# Reading an interface: a minibinder against a SnoaL-like protein

Our target is a SnoaL-like domain-containing protein from Flavobacteriaceae, and the sequence here may be one domain of it. The site is a largely polar helix with an accessible methionine, flanked by strands and loops that carry both kinds of charge.

Here is the target: MTTQEVADKLVSLCREGKYPEAYGLYANDAVSIEMPGVPNEVTEGLDNILKGFEQWASMIEESHGGTVGDPVVAGNHFVVPMTSDVTFKDGRRVNMEELSMYQVEGGKIKKASFHYDPTTMF

And here is our starting binder, 67 residues long: LSEKVIEAIEFMIELVERVDENGEEIASVYDEYYDYLKKSGLDKKTRRELFSVLMRIMFSYKKLASQ

In silico complex, binder last:
């Protein structure tokens, strides 16, 4: 798959709420990077990335909706603007806005980095 | 503190120990504690406060484990 094809497929799956299937686009040795200083800032390996998603999902009491923007592709990278409006199980309501950046190698996502204001989360 | 709150704190401590000592997944502990609190008869404000304490413990635990 080309970088554009990976980007289009990721966005399509995320818009359909098929998040586990979107991780099928990741290499097994992929690395995920959050904002500096947050819990689990760097996660190595797809199995650990999936555990991080499960932990994130388990904190959510209710989703009020969200958006998955169009991908912007440059070379072997793409960026997707995303929003998510959630109430956490501790009662906080957060409208999270982020830029999700991905590096593609060999038709798979090798690196994901997420750029957001961490003060809205922690 | 009410008897229900004391029981909820005791169960929270058990769940924290299951993560720390037995390597149970934090996601499973969050789901289990949330379900317990929903069935407890505690009011929503108290349930959210107790869940917040668990989240803060789990965030600190993750930081220490990453060192």
């Amino acid at each position: 798959m080309t970088t554009q094809e990976v980007a289009d497929k990721l966005v399509s799956l995320c818009r359909e709420g098929k998040y586990p299937e979107a991780y099928g686009l990741y290499a097994n040795d992929a690395v995920s990077i959050e904002m500096p200083g947050v819990p689990n800032e760097v996660t190595e390996g797809l199995d650990n990335i999936l555990k991080g998603f499960e932990q994130w999902a388990s904190m959510i009491e209710e989703s009020h909706g969200g958006t998955v923007g169009d991908p912007v592709v440059a070379g072997n990278h793409f960026v997707v603007p995303m929003t998510s409006d959630v109430t956490f199980k501790d009662g906080r309501r957060v409208n999270m806005e982020e830029l999700s950046m991905y590096q593609v190698e060999g038709g798979k996502i090798k690196k994901a980095s997420f750029h957001y204001d961490p003060t809205t989360m922690f | 503190l009410s008897e229900k709150v004391i029981e909820a704190i005791e169960f929270m401590i058990e769940l924290v120990e299951r993560v720390d000592e037995n390597g149970e997944e934090i996601a499973s502990v969050y789901d289990e504690y949330y379900d317990y609190l929903k069935k407890s008869g505690l009011d929503k404000k108290t349930r959210r406060e107790l869940f917040s304490v668990l989240m803060r413990i789990m965030f600190s635990y993750k930081k220490l484990a990453s060192q």

All the structures and binding outcomes we discuss are computed, and none is measured.

Let's walk along the binder. Its E25 forms a salt bridge with target K51. On helix 2, binder I26, A27 and Y30 rest against the target helix, while D31 pairs with target K89 and Y34 hydrogen-bonds to target E61. Binder helix 3 contributes R48, F51, M55, F59 and K62. Each trial makes one or more swaps in the best binder so far, which we call the baseline.

## Trial 1: Y30M/R48L/M55R

Variant Y30M/R48L/M55R is predicted to be strongly affinity-lowering. In the baseline, binder Y30 and M55 both lie against target M59, and binder R48 pairs with target E61. The variant cannot be placed reliably on the target, and this trial alone cannot divide the blame.

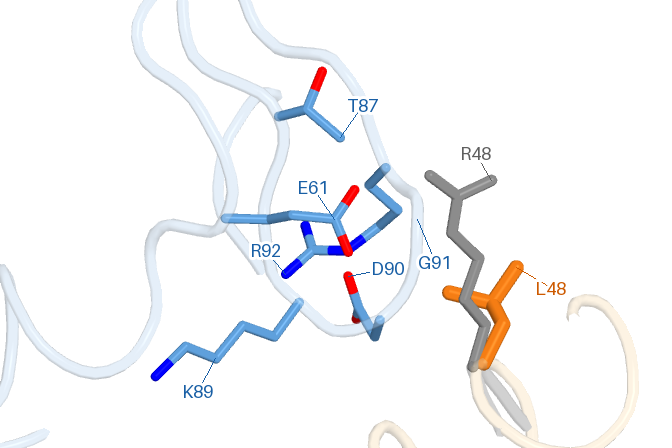
R48L laid onto the baseline pose near target E61, D90 and G91, with the old side chain gray, the new one orange and target residues blue. Only one of the repeated predictions is pictured each time, with dashes for its possible hydrogen bonds; the text counts only contacts that most of the models share.

## Trial 2: M55R

For the binder in complex with the target, M55R alone sharply reduces predicted affinity. Binder M55 sits against target M59 and D90, and with arginine no dependable pose emerges. You might expect the aspartate to welcome a positive charge, but nonpolar packing seems to matter more.

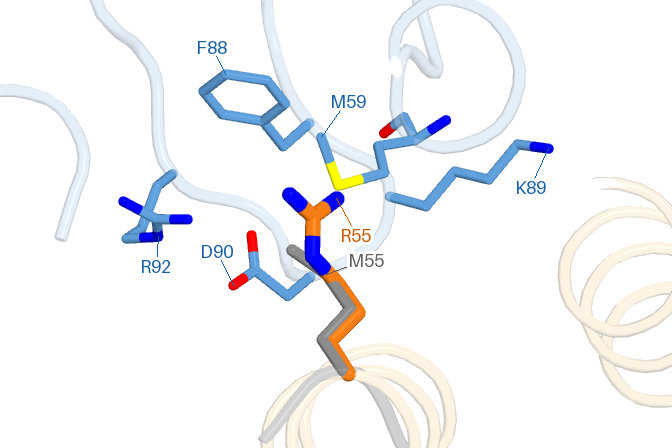
M55R laid onto the baseline pose near target M59, D90 and R92.

## Trial 3: S52G

If S52G is made, binding is expected to be much better. Serine and glycine both merely graze target D90 from helix 3, and binder Y34 loses its packing against target E61, so the contacts do not explain the gain. S52G joins the baseline.

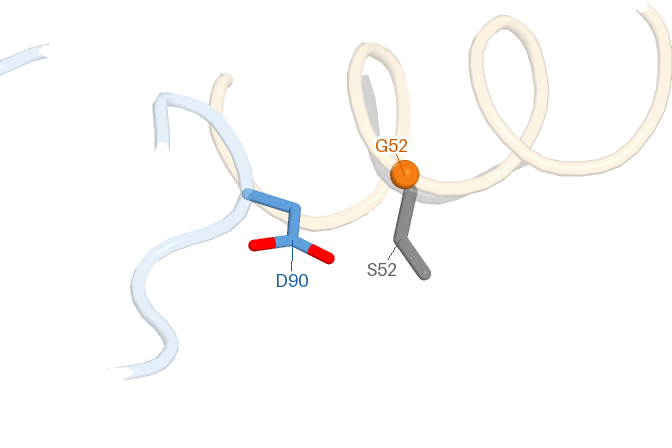
S52G beside target D90.

## Trial 4: D20V/R48N/K62Q

We evaluate D20V/R48N/K62Q, which badly hurts modelled binding. Binder D20 has no lasting target contact, while K62 touches target N40 and R48 pairs with target E61. Short, neutral asparagine cannot keep that salt bridge, a plausible cause, though the swaps come together and the new pose is uncertain.

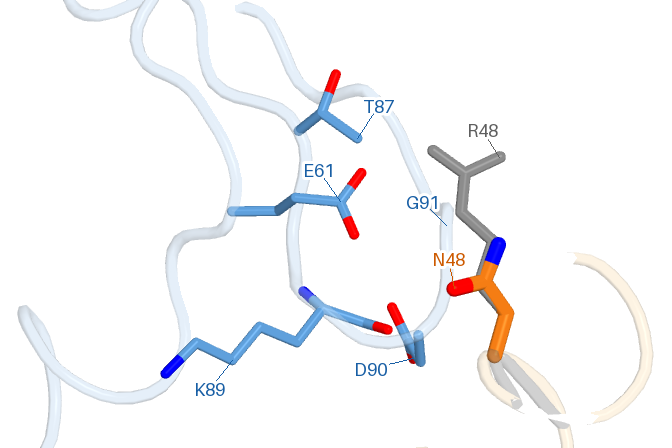
R48N laid onto the baseline pose near target E61, D90 and G91.

## Trial 5: R48P/F51A/M55R

Variant R48P/F51A/M55R is computed to be severely affinity-lowering. The three original side chains cover the target loop from K89 to G91, and the variant has no convincing placement. M55R is already damaging alone, while alanine removes a ring and proline may distort helix 3.

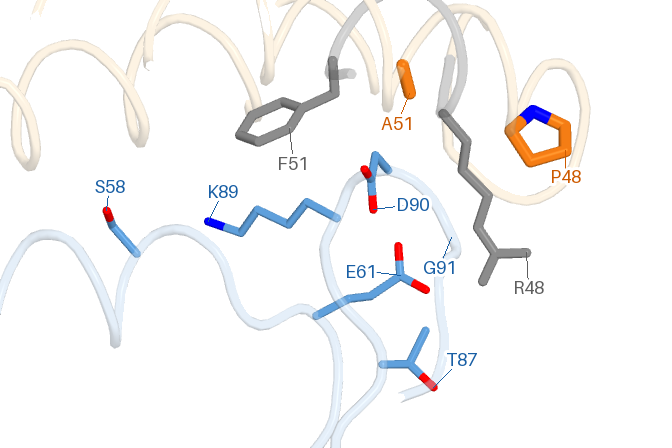
R48P and F51A laid onto the baseline pose near target E61, K89 and D90.

## Trial 6: F51H/M55K/K62H

In the modelled complex, F51H/M55K/K62H is a strongly affinity-reducing change. The baseline residues meet target K89, M59, D90 and N40, but we cannot trust any position for their replacements. Lysine, like arginine, brings charge to binder position 55, which may contribute alongside the histidines.

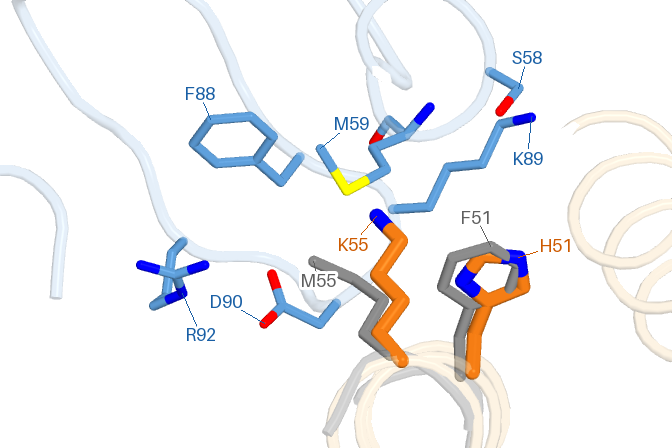
M55K and F51H laid onto the baseline pose near target M59, K89 and D90.

## Trial 7: F59Y

With F59Y, binding is predicted to be poorer. Binder F59 leans on target M59, whereas tyrosine meets target P39 and F122 instead. The swap adds only a hydroxyl, and the cost may come from leaving the methionine.

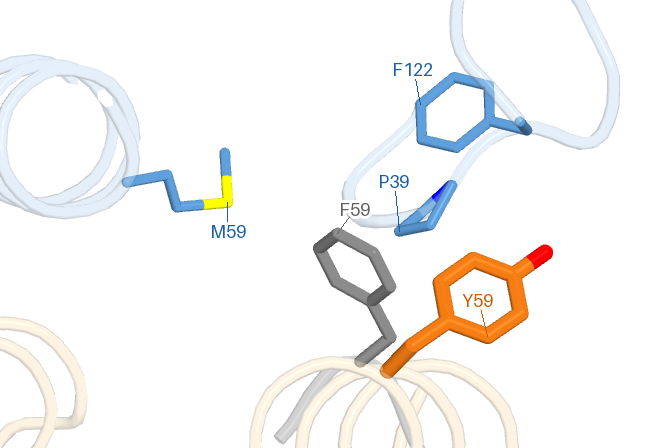
F59Y with target P39, M59 and F122.

## Trial 8: Y30Q

Next we evaluate Y30Q, which hurts predicted binding. The binder's tyrosine covers target S58 and M59, while glutamine hydrogen-bonds to target S58 and the backbone of Q55. Polar groups must give up water to form such bonds, so they may not repay the lost ring packing.

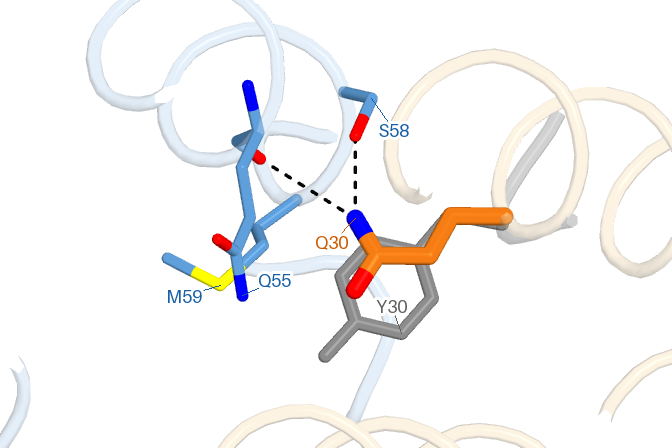
Y30Q with target Q55, S58 and M59.

## Trial 9: I26T

Variant I26T is predicted to be affinity-lowering. Both side chains rest against target Q55, so a change of partner is not the explanation. Threonine is smaller and more polar, and perhaps buries that surface less well.

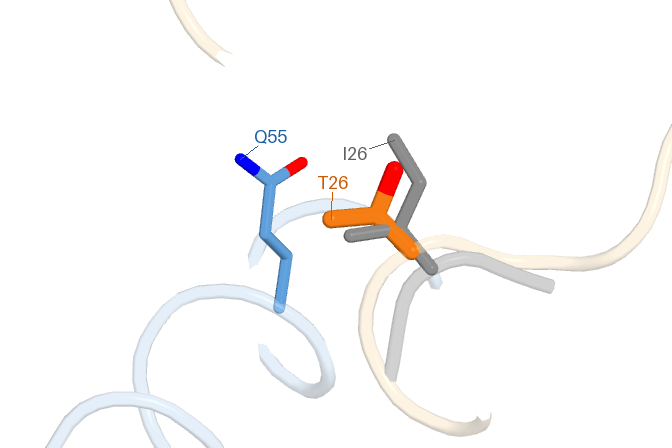
I26T beside target Q55.

## Trial 10: K44R/F51I/S66D

In the complex, K44R/F51I/S66D greatly reduces computed affinity. Binder K44 only brushes target E61, S66 has no regular partner, and F51 lies against target K89. The missing ring is therefore our natural suspect, but combined swaps and an unresolved pose leave that unproven.

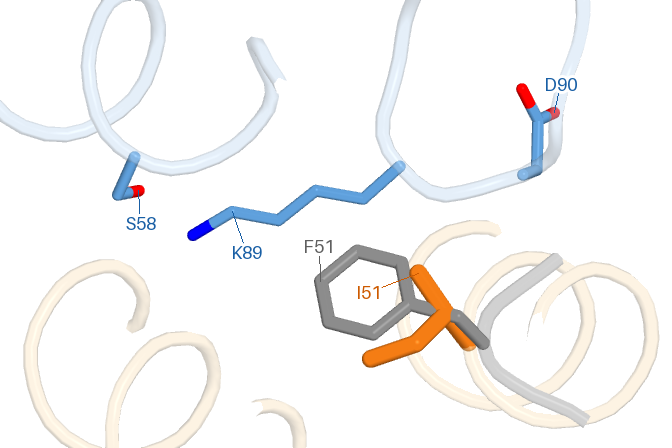
F51I laid onto the baseline pose near target S58, K89 and D90.

## Trial 11: K44T/R48D/F51M

If we make K44T/R48D/F51M, binding is expected to be far poorer. No reliable arrangement emerges, so we reason from the baseline. Aspartate at binder position 48 could repel target E61 and D90, and the ring against target K89 disappears too. Neither effect is isolated.

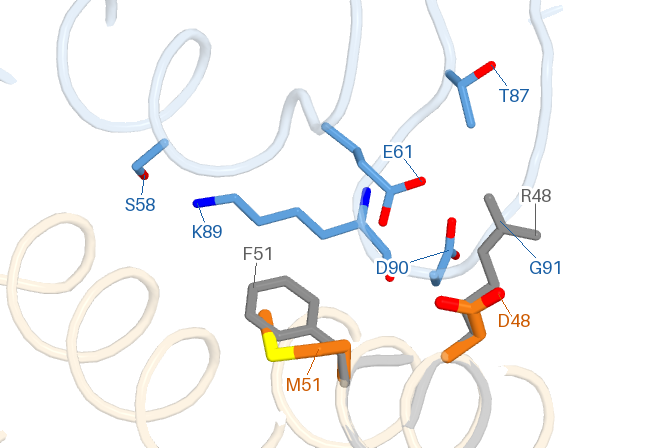
R48D and F51M laid onto the baseline pose near target E61, K89 and D90.

## Trial 12: K62Q

We evaluate K62Q, which helps modelled binding. Lysine simply rests on target N40. Glutamine keeps that contact, reaches target P39, and hydrogen-bonds to target N40 and Q55, while binder K63 also settles against P39. An amide can both donate and accept hydrogen bonds, which probably suits these amide partners.

Notice that trial 4 contains this same swap, where its companions apparently hide the benefit. The baseline now carries S52G/K62Q.

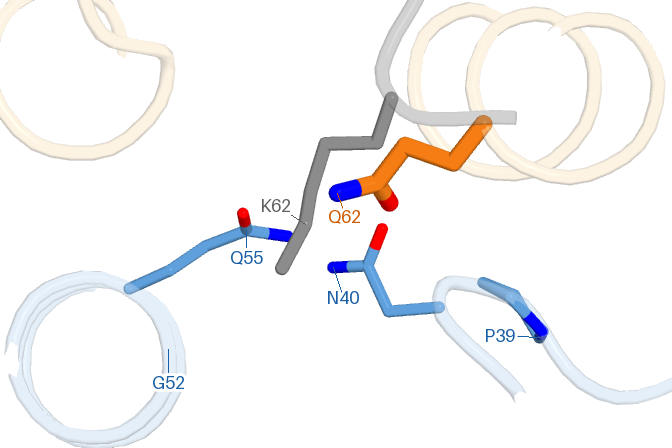
K62Q with target P39, N40 and Q55.

## Trial 13: G52S

Variant G52S is computed to be affinity-lowering. The restored serine presses against target D90, which glycine hardly reaches, and binder F51 gains contact with D90 too. Added contact does not explain a loss, but the direction agrees with trial 3, and we keep glycine.

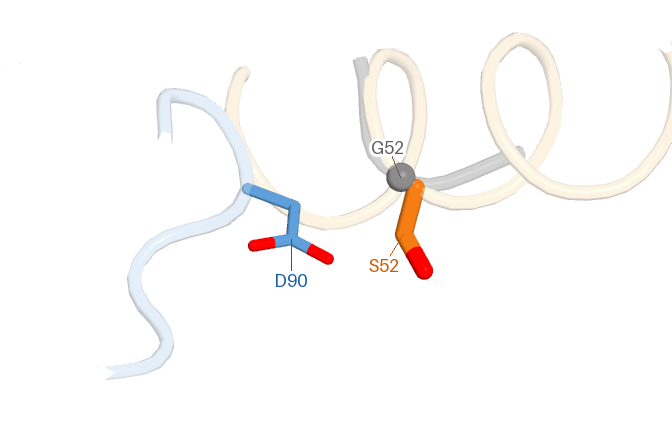
G52S beside target D90.

## Trial 14: E25Y/Y34E/M55K

For the modelled complex, E25Y/Y34E/M55K is a heavily affinity-reducing change. It removes the binder's salt bridge to target K51, replaces a hydrogen-bond donor to target E61 with a like charge, and puts lysine where methionine meets target M59. Any of these could matter, and the variant's placement is uncertain.

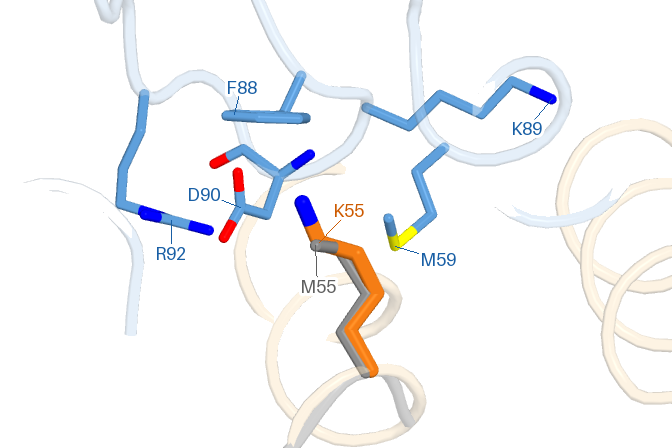
M55K laid onto the baseline pose near target M59, D90 and R92.

## Trial 15: F59Y

If F59Y is made on this baseline, predicted binding is again poorer. Binder F59 now reaches target P39, M59 and F122, and tyrosine keeps only P39 and F122. As in trial 7, the loss accompanies a departure from the target's methionine.

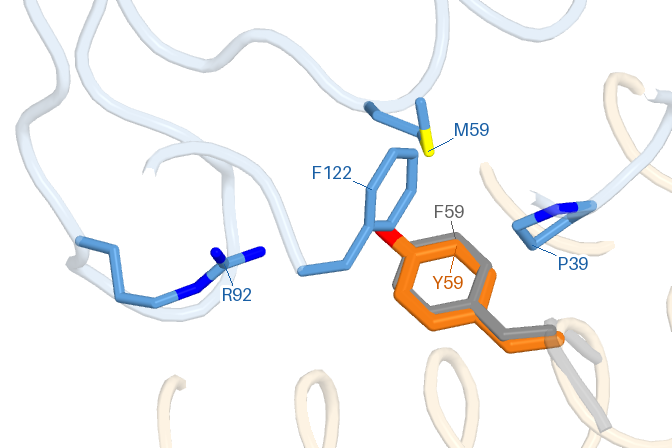
F59Y with target P39, M59, R92 and F122.

## Trial 16: M55Y

We evaluate M55Y, which greatly hurts computed binding. Binder M55 fits against target M59 and D90, while the tyrosine variant finds no trustworthy pose. Together with M55R, this suggests a spot suited to a slim nonpolar chain, with little tolerance for larger, polar-tipped groups.

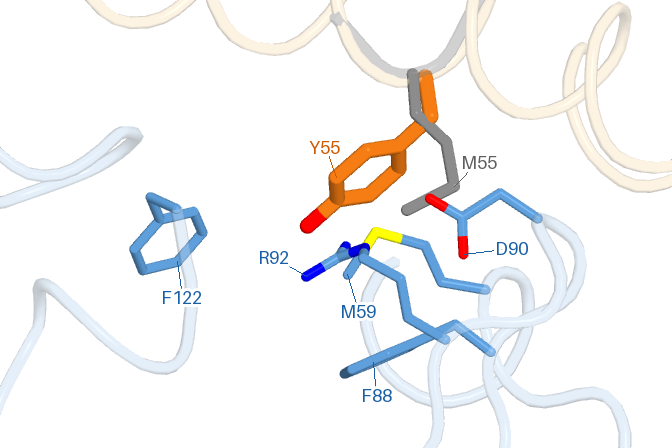
M55Y laid onto the baseline pose near target M59, F88 and D90.

## Trial 17: L42M/F59Y/S60I

Variant L42M/F59Y/S60I is predicted to be affinity-enhancing. Binder positions 42 and 60 make no sustained target contact before or after, and Y59 again keeps target P39 and F122 but loses M59. Elsewhere, binder K63 gains a hydrogen bond to the backbone of target G37, while binder Y30 and Q62 lose packing against target Q55 and N40, respectively.

Since F59Y alone is unfavorable, its companions may compensate by adjusting how helix 3 sits, but the contacts do not settle this. All three swaps enter the baseline together.

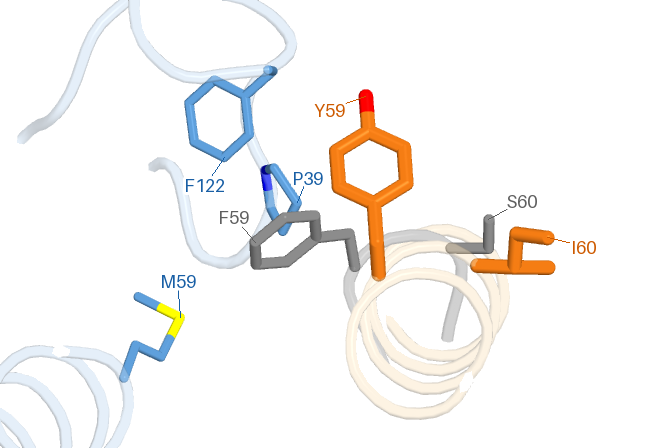
F59Y and S60I with target P39, M59 and F122.

## Trial 18: Y34W

For the binder in complex with the target, Y34W is predicted to be about affinity-neutral. Tryptophan stays against target K89 and trades tyrosine's hydrogen bond to target E61 for packing on that residue. The exchange seems roughly even, and the baseline keeps tyrosine.

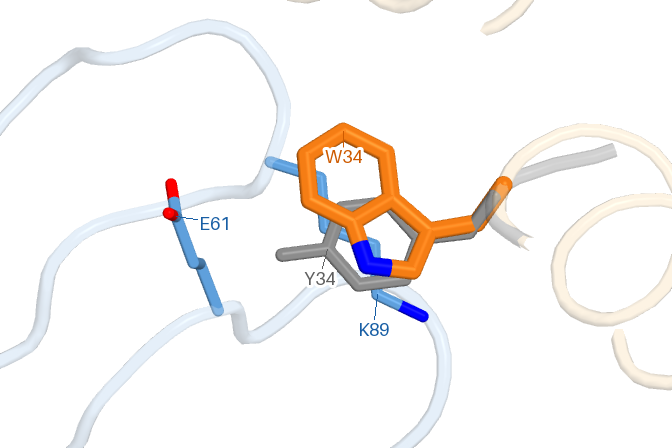
Y34W with target E61 and K89.

## The design with L42M/S52G/F59Y/S60I/K62Q

The best design of the series comes from trial 17. Its interface is modelled with confidence, and its predicted binding is far better than that of the start.

Here is its sequence: LSEKVIEAIEFMIELVERVDENGEEIASVYDEYYDYLKKSGMDKKTRRELFGVLMRIMYIYQKLASQ

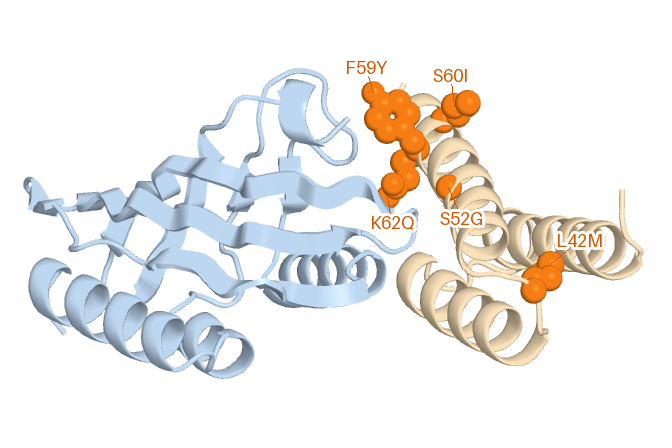
The whole final complex, with the target pale blue, the binder pale orange and side chains that differ from the start as orange spheres.

So what does this target want? The predictions favor covering target M59 with an aromatic ring at binder position 30 and methionine at 55, with isoleucine at 26 against target Q55. They also favor glycine at binder position 52 and glutamine at 62, whose amide bonds to target Q55. Binder position 34 accepts tyrosine or tryptophan. At binder position 59, phenylalanine wins the direct comparisons, and tyrosine comes out ahead only alongside L42M/S60I.

Around that center, the favored design pairs binder E25, D31 and R48 with target K51, K89 and E61, respectively. It also keeps binder F51 against target K89 and binder K63 against target G37 and P39, although none of these five binder residues is tested alone.

The predictions argue against positive charge or a bulky ring at binder position 55, and against smaller polar residues at 26 and 30. They also suggest caution with binder R48 and F51, since every combination that replaces either fares far worse.